A surface that mixes arginines and lysines with exposed nonpolar side chains poses an awkward problem: a binder has to cover the greasy parts without leaving charged groups buried and unpaired. The target here was a YdeI/OmpD-associated family protein, or possibly one domain of it, and the binder was a 94-residue helical minibinder. All structures and outcomes below were predicted by a model, and none was checked by experiment.

Target sequence: MKAYIHEAIEVEKAGLKVDVNKNIELNIPEELQKKFDEIPALKTAFEALTPGRQRAYTLYFSQAKQSKTRESRVEKYVQKILDGKGLKD

Starting binder: HENDERIEREIREIIREFIRDLLYILDFVEDNDDFFKDEDDFEMIILIILEIYREYLRRIRRVAPNNPRARFYMRMLRLLMLRLVRRHFRRRRQ

Predicted starting complex, target first:
């Protein structure tokens, strides 16, 4: 449980390069991508959100294991994204 | 000149945005504690935080490629990120 947080701190203290350069691709769920295709303004608004807000949305949507639930979550937040707001705004 | 003052304002705004954005994702993780229980989930959170940090570093470098204070600001971002991550880790260990 402790490993990665402690390791990140130790790497910074030592000035060594470790997993800091590891990249996570932005994983946009298919249900959100479909909504972008249906509402192009939604894609523009989503891409204008800060990186943290974008990641919070994709984590929240992707946490659902069923596509039907992911679709419902995306639909619920379409207007909020269009308003330039994050999940908790 | 006007350009120098504008660059400094832009850097300060980038730093403020980074703080809000980092706190936003950390608050999301705390609010959804049930989602993030195993070791792979914590690795994912750390990598996302590093991804956010790297994006804001790129913004600072783009705005002020030759600004002598840019190195100071980038170090401040790094220290702030580590402090917030350590605070979050400490809470979960308690």

Edits always refer to the binder, and each trial was compared with the baseline, meaning the best design up to that point.

Trial 1 was F42Y, at a helix 2 position with no lasting target contact. It yielded a binder predicted to grip just as firmly as the baseline. The pose shifted, but the tyrosine found no steady partner either, so its hydroxyl presumably added nothing.

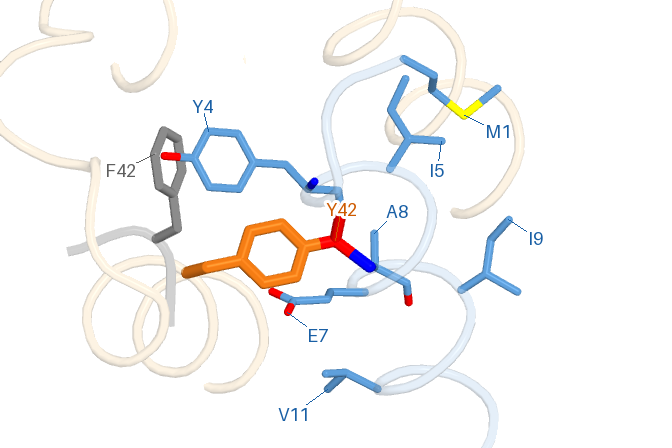
F42Y near target Y4, I5 and A8, with the old side chain gray, the new one orange and target residues blue. In every panel, a dashed line is a polar contact in that particular model; a bond that most other predictions lack is treated as absent in the text.

Trial 2 combined Y24R, I25Q and L82K. In helix 1, Y24 had lain against target G52, R53 and K88 and hydrogen-bonded to the L87 and K88 backbone, while I25 touched target A56. L82, in helix 3, rested on target E12. The model suggested this variant may well bind less tightly, and it found no reliable pose. An arginine facing basic residues was a plausible culprit, though two nonpolar side chains disappeared too.

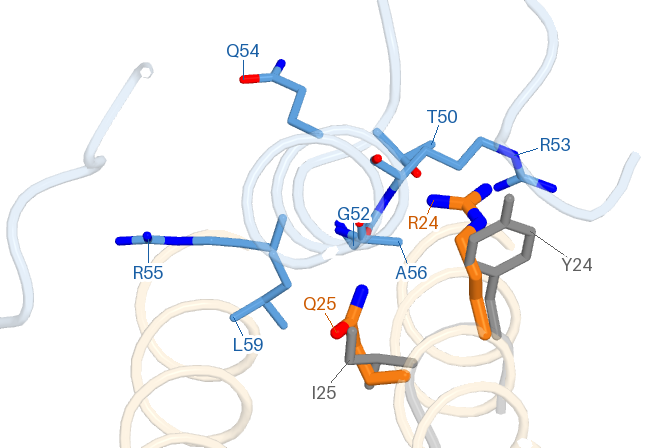
Y24R and I25Q overlaid on the earlier pose, near target G52, R53 and A56.

Trial 3, R78M, removed a helix 3 salt bridge to target E12. Versus the baseline, it was probably an equally good binder, according to the prediction. Methionine made no steady contact, binder I48 picked up target L26, and binder L47 left target K22. The bridge appeared dispensable.

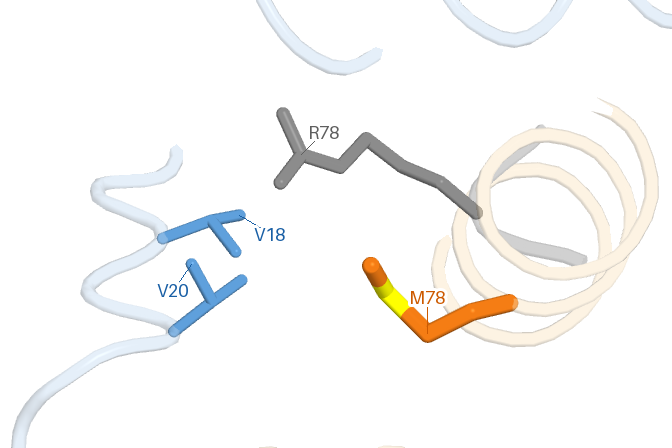
R78M near target V18 and V20, with the old binder overlaid on the new pose.

Trial 4 made E43Q, L50M and E51R in helix 2. E43 and E51 had formed salt bridges with target K22 and R55 respectively, and L50 touched target V20. Modelling suggested poorer binding, with no dependable placement. Two ion pairs were removed and one arginine was set against another, any of which could have contributed.

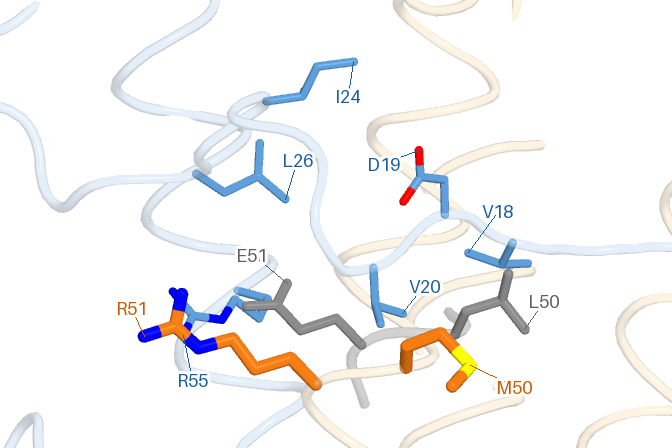
E51R and L50M near target V20, L26 and R55.

Trial 5 paired E17T in helix 1 with R54E in helix 2. E17 had only grazed target T50, and R54 the target stretch from V20 to N23. The variant was predicted to engage less strongly, and its pose was uncertain. Such marginal contacts did not explain the loss.

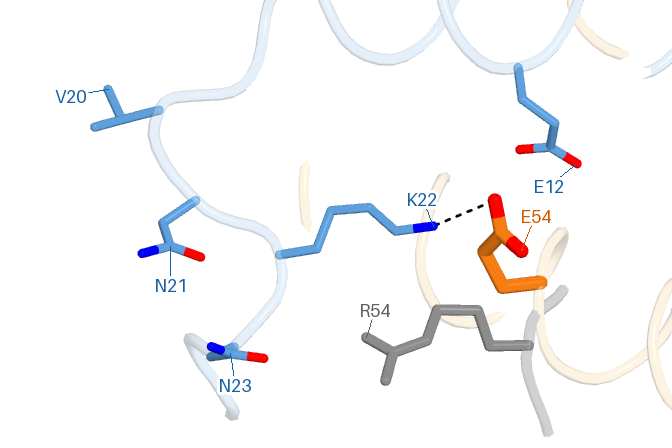
R54E near target V20, N21, K22 and N23.

Trial 6 combined D21H, Y24I and I52N. D21, in helix 1, had hydrogen-bonded to target T50 and the G52 backbone. Y24 lay by target R53 and K88, and I52, in helix 2, covered target P51 and G52. The edits yielded a weaker predicted grip and no trustworthy pose. All three disturbed one patch, so blame could not be divided.

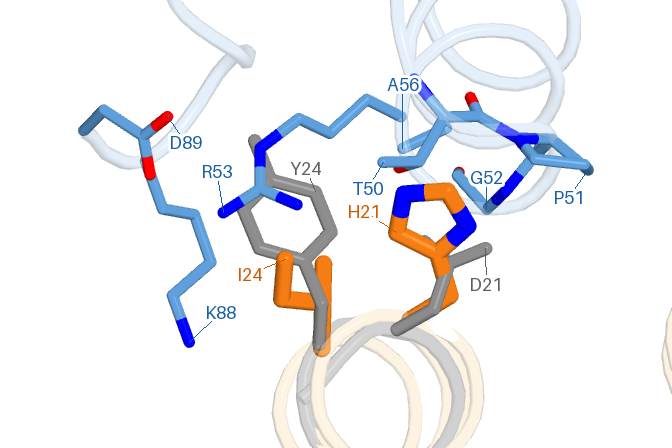
Y24I and D21H overlaid on the earlier pose, near target T50, G52, R53 and K88.

Trial 7 moved hydroxyls around with Y24F, F28Y and F35Y. Y24 had bonded to the target backbone, F28 in helix 1 sat on target A56, L59 and L87, and the loop residue F35 touched target Q63. This variant may well bind less tightly, going by the model, which could not place it convincingly. Losing the Y24 hydroxyl or pushing one into the nonpolar surroundings of F28 might have been responsible.

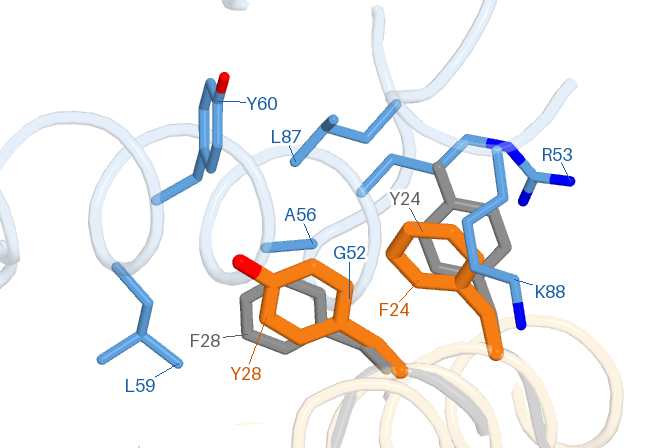
Y24F and F28Y overlaid on the earlier pose, near target R53, A56, L59 and L87.

Trial 8, E51A, deleted the salt bridge to target R55. The computed verdict was probably an equally good binder. Alanine merely brushed target L26 and R55. In a shifted pose, binder F35 and F36 made new contacts with target Q63 and binder I52 reached target R55, while binder E43 and L47 left target K22. Those gains may have offset the losses.

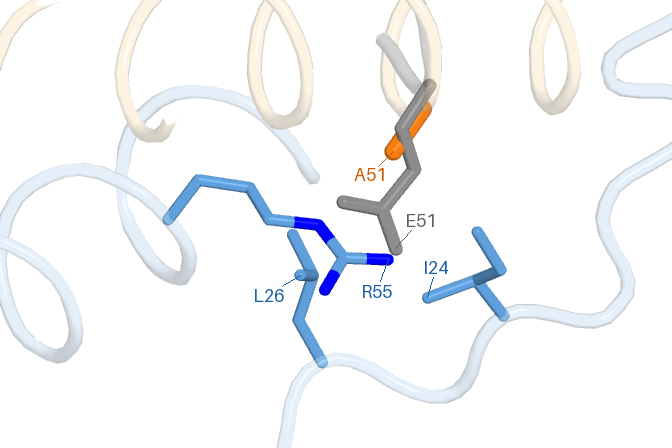
E51A near target I24, L26 and R55.

Trial 9 was D21N, changing the aspartate that bonded to target T50 and the G52 backbone. Modelling pointed to poorer binding, and no reliable pose emerged. Asparagine is nearly the same size, so the carboxylate itself probably mattered. Target G52 sits near the start of a helix, where exposed backbone NH groups welcome a negatively charged acceptor.

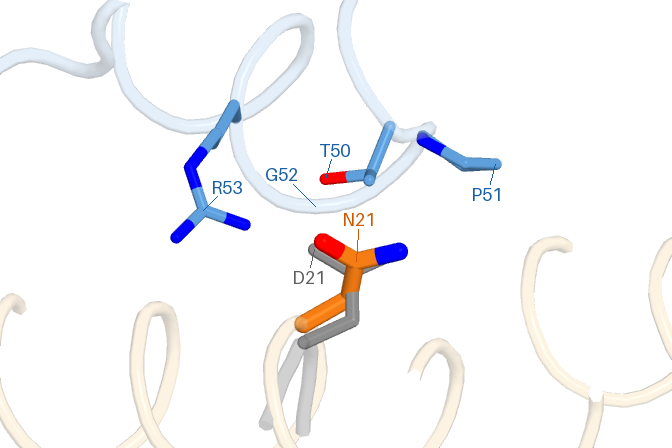
D21N overlaid on the earlier pose, near target T50, P51 and G52.

Trial 10, I48V, trimmed a helix 2 residue that lay against target R55 and L59. The variant engaged the target more strongly in the prediction and became the baseline. Valine kept both contacts and added target L26. As the pose shifted, binder F35 reached target Y60 and binder I52 reached target R55. One carbon fewer seemingly let the helix seat better.

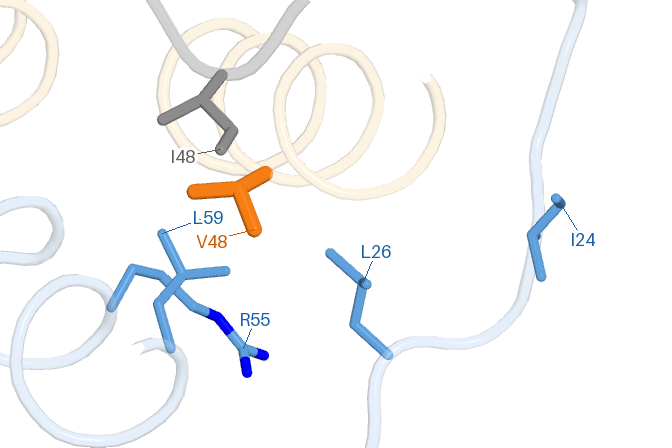
I48V near target L26, R55 and L59.

Trial 11 combined Y24H and E51W. Y24 had lain beside target R53 and K88, while E51 now touched target L26 as well as pairing with R55. The result was a binder expected to grip less firmly, with no settled pose. Histidine may have missed tyrosine's backbone bonds, or tryptophan may have been too bulky.

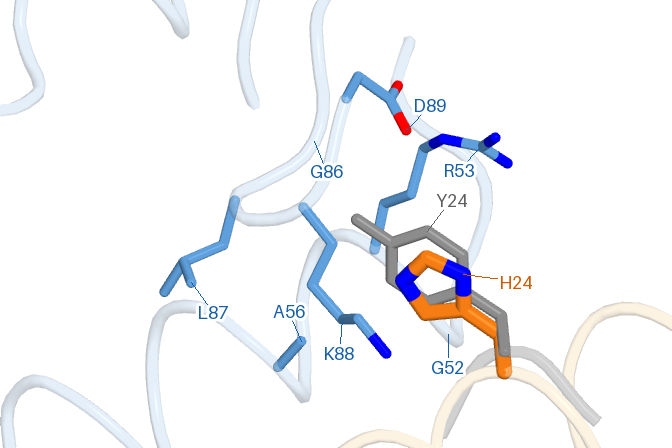
Y24H overlaid on the earlier pose, near target R53, L87 and K88.

Trial 12 made E10I, R20N and E51Q. The first two, in helix 1, had no steady contacts, and E51 was against target L26 and R55. The model indicated that the variant may well bind more tightly, and all three edits were kept. Q51 touched target E25, L26 and R55, hydrogen-bonding to R55 and the L26 backbone. The pose moved: binder F35, F36 and D38 gained target R73, Q63 and K65 respectively, while binder I52 left target P51. An amide both donates and accepts hydrogen bonds, which could explain the gain, but I10 and N20, though still out of contact, could not be excluded.

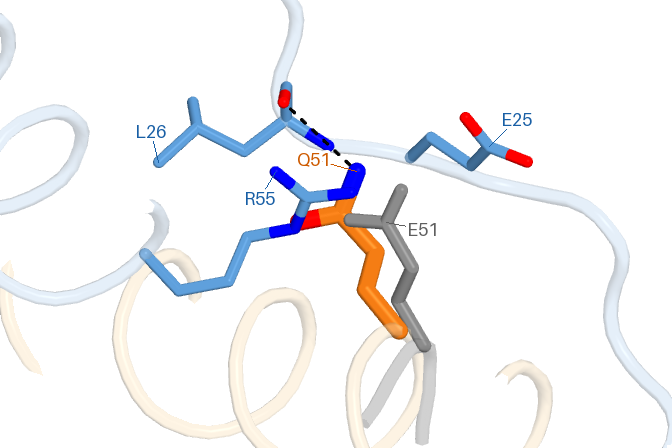
E51Q near target E25, L26 and R55.

Trial 13 combined R12D, D21N and R83L. Neither arginine, in helices 1 and 3, had a steady contact, while D21 still bonded to target T50 and G52. Versus the baseline, this was probably a far weaker binder by prediction, and it lacked a credible pose. That agreed with D21N alone, although the other edits may have deepened the loss.

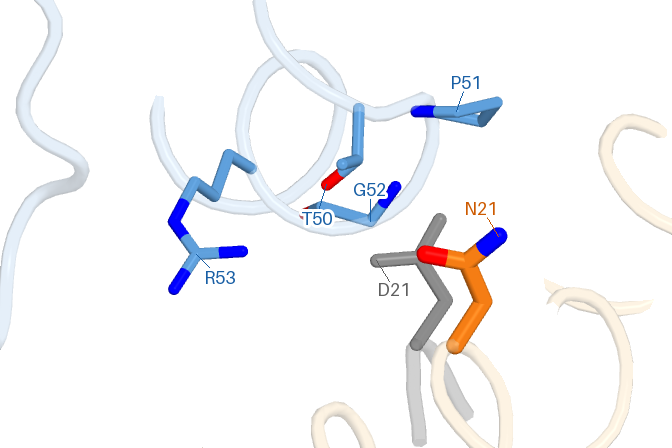
D21N overlaid on the earlier pose, beside target T50, G52 and R53.

Trial 14 introduced Y24E, F35D and E55D. Y24 had touched target R53, A56, G86 and K88 and hydrogen-bonded to L87, K88 and D89. F35 lay on target Y60, Q63 and R73, and E55, in helix 2, on target P51. Modelling suggested better binding, so all three were carried forward. E24, D35 and D55 formed salt bridges with target R53, R73 and R55 respectively, and D35 made a backbone hydrogen bond with target Q63. The pose shifted, bringing binder I25 onto target L59 and taking binder Q51 off target L26. Pairing the arginines plausibly outweighed the lost rings and the closeness of E24 to the like-charged target D89.

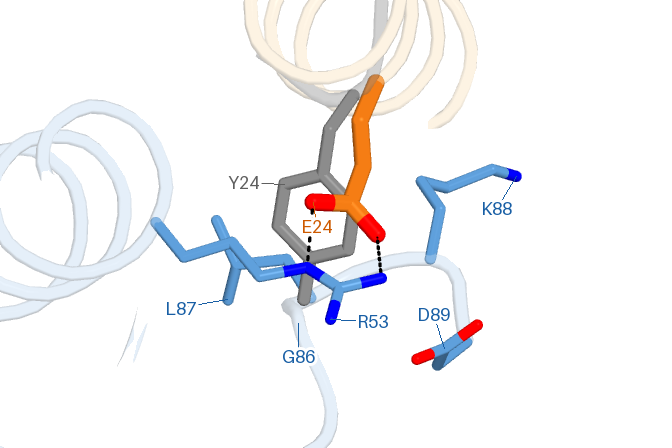
Y24E near target R53, K88 and D89, with the old binder overlaid on the new pose.

Trial 15 was E2P, at the start of helix 1 and out of contact with the target. The variant was predicted to engage as strongly as the baseline, which stayed in place. Proline touched no target residue either, and is generally tolerated in a helix's first turn.

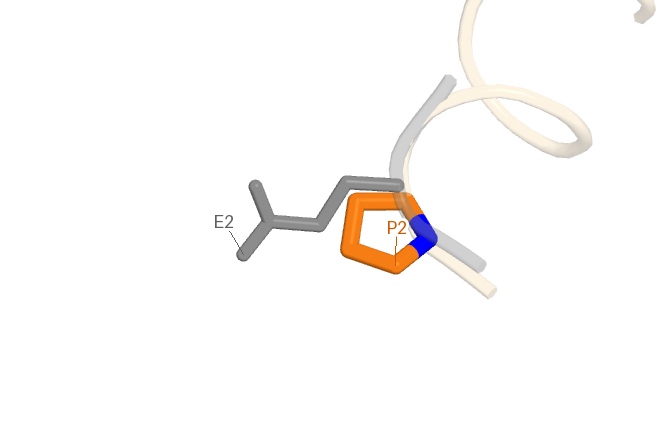
E2P with the old binder overlaid on the new pose and no target residue close enough to draw.

Trial 16 paired N3E and I25L in helix 1. N3 had no steady contact, and I25 touched target A56 and L59. The edits yielded a firmer predicted grip and were kept. E3 remained unengaged and L25 retained only target A56, so contacts did not explain the gain. Both new residues favor helices more than the old ones, which may have helped.

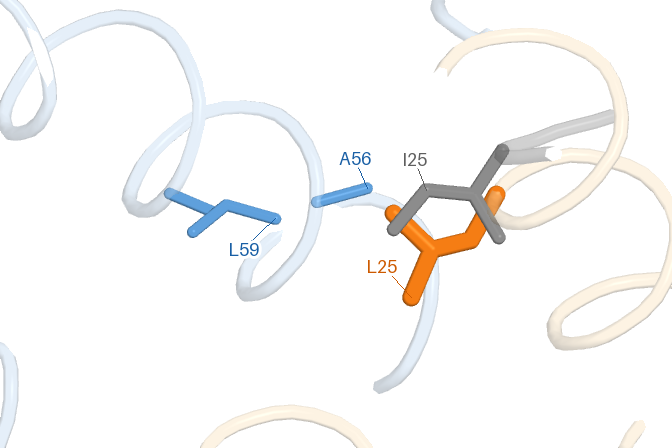
I25L near target A56 and L59.

Trial 17, D35Y, replaced the loop aspartate paired with target R73. Taken alone, the edit may well loosen binding, the model suggested, and it was not kept. Tyrosine lay on target Y60 and preserved the backbone bond with Q63, but the salt bridge vanished and binder F36 lost target Y60. New contacts from binder I45 and L47 to target L59 and L26 apparently did not compensate, suggesting that charge served better here than a ring.

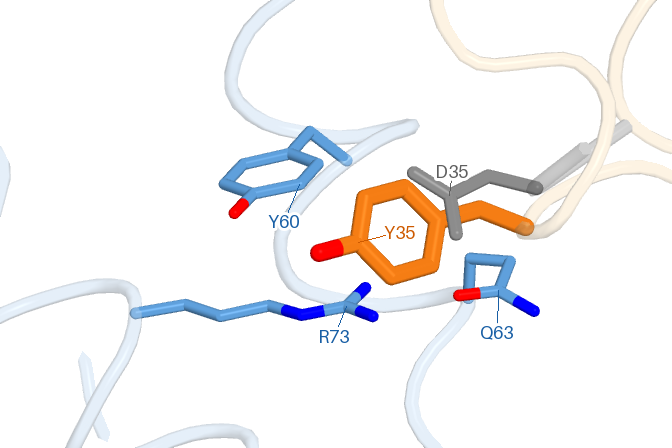
D35Y near target Y60, Q63 and R73.

The best design overall came from trial 16 and was predicted to bind far better than the start, with a confidently modelled interface. It carried N3E, E10I, R20N, Y24E, I25L, F35D, I48V, E51Q and E55D.

Final binder: HEEDERIERIIREIIREFINDLLELLDFVEDNDDDFKDEDDFEMIILVILQIYRDYLRRIRRVAPNNPRARFYMRMLRLLMLRLVRRHFRRRRQ

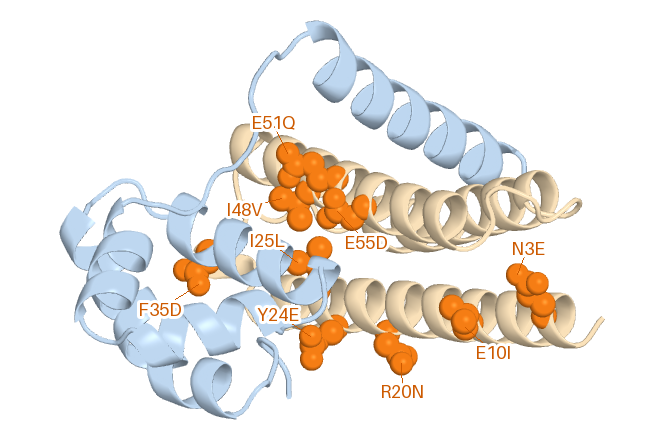
The final complex, with the target pale blue, the binder pale orange and side chains that differ from the start as orange spheres.

The predictions favored a nonpolar center ringed by acids. Binder L25, F28, F36, M44, V48 and I52 covered the target surface around L26, G52, A56, L59, Y60 and L87, with valine preferred to isoleucine at 48. Around them, binder D21 bonded to target T50 and G52, while binder E24, D31, D35 and D55 paired with target R53, K88, R73 and R55 respectively. Single edits supported aspartate at 21 and 35, whereas the evidence for E24, L25, Q51 and D55 came only from combinations. The salt bridges from binder positions 51 and 78 looked optional. The clearest things to avoid were asparagine at 21 and tyrosine in place of D35, and, less certainly, arginine at 24 or 51, where it would face the target's own positive charges.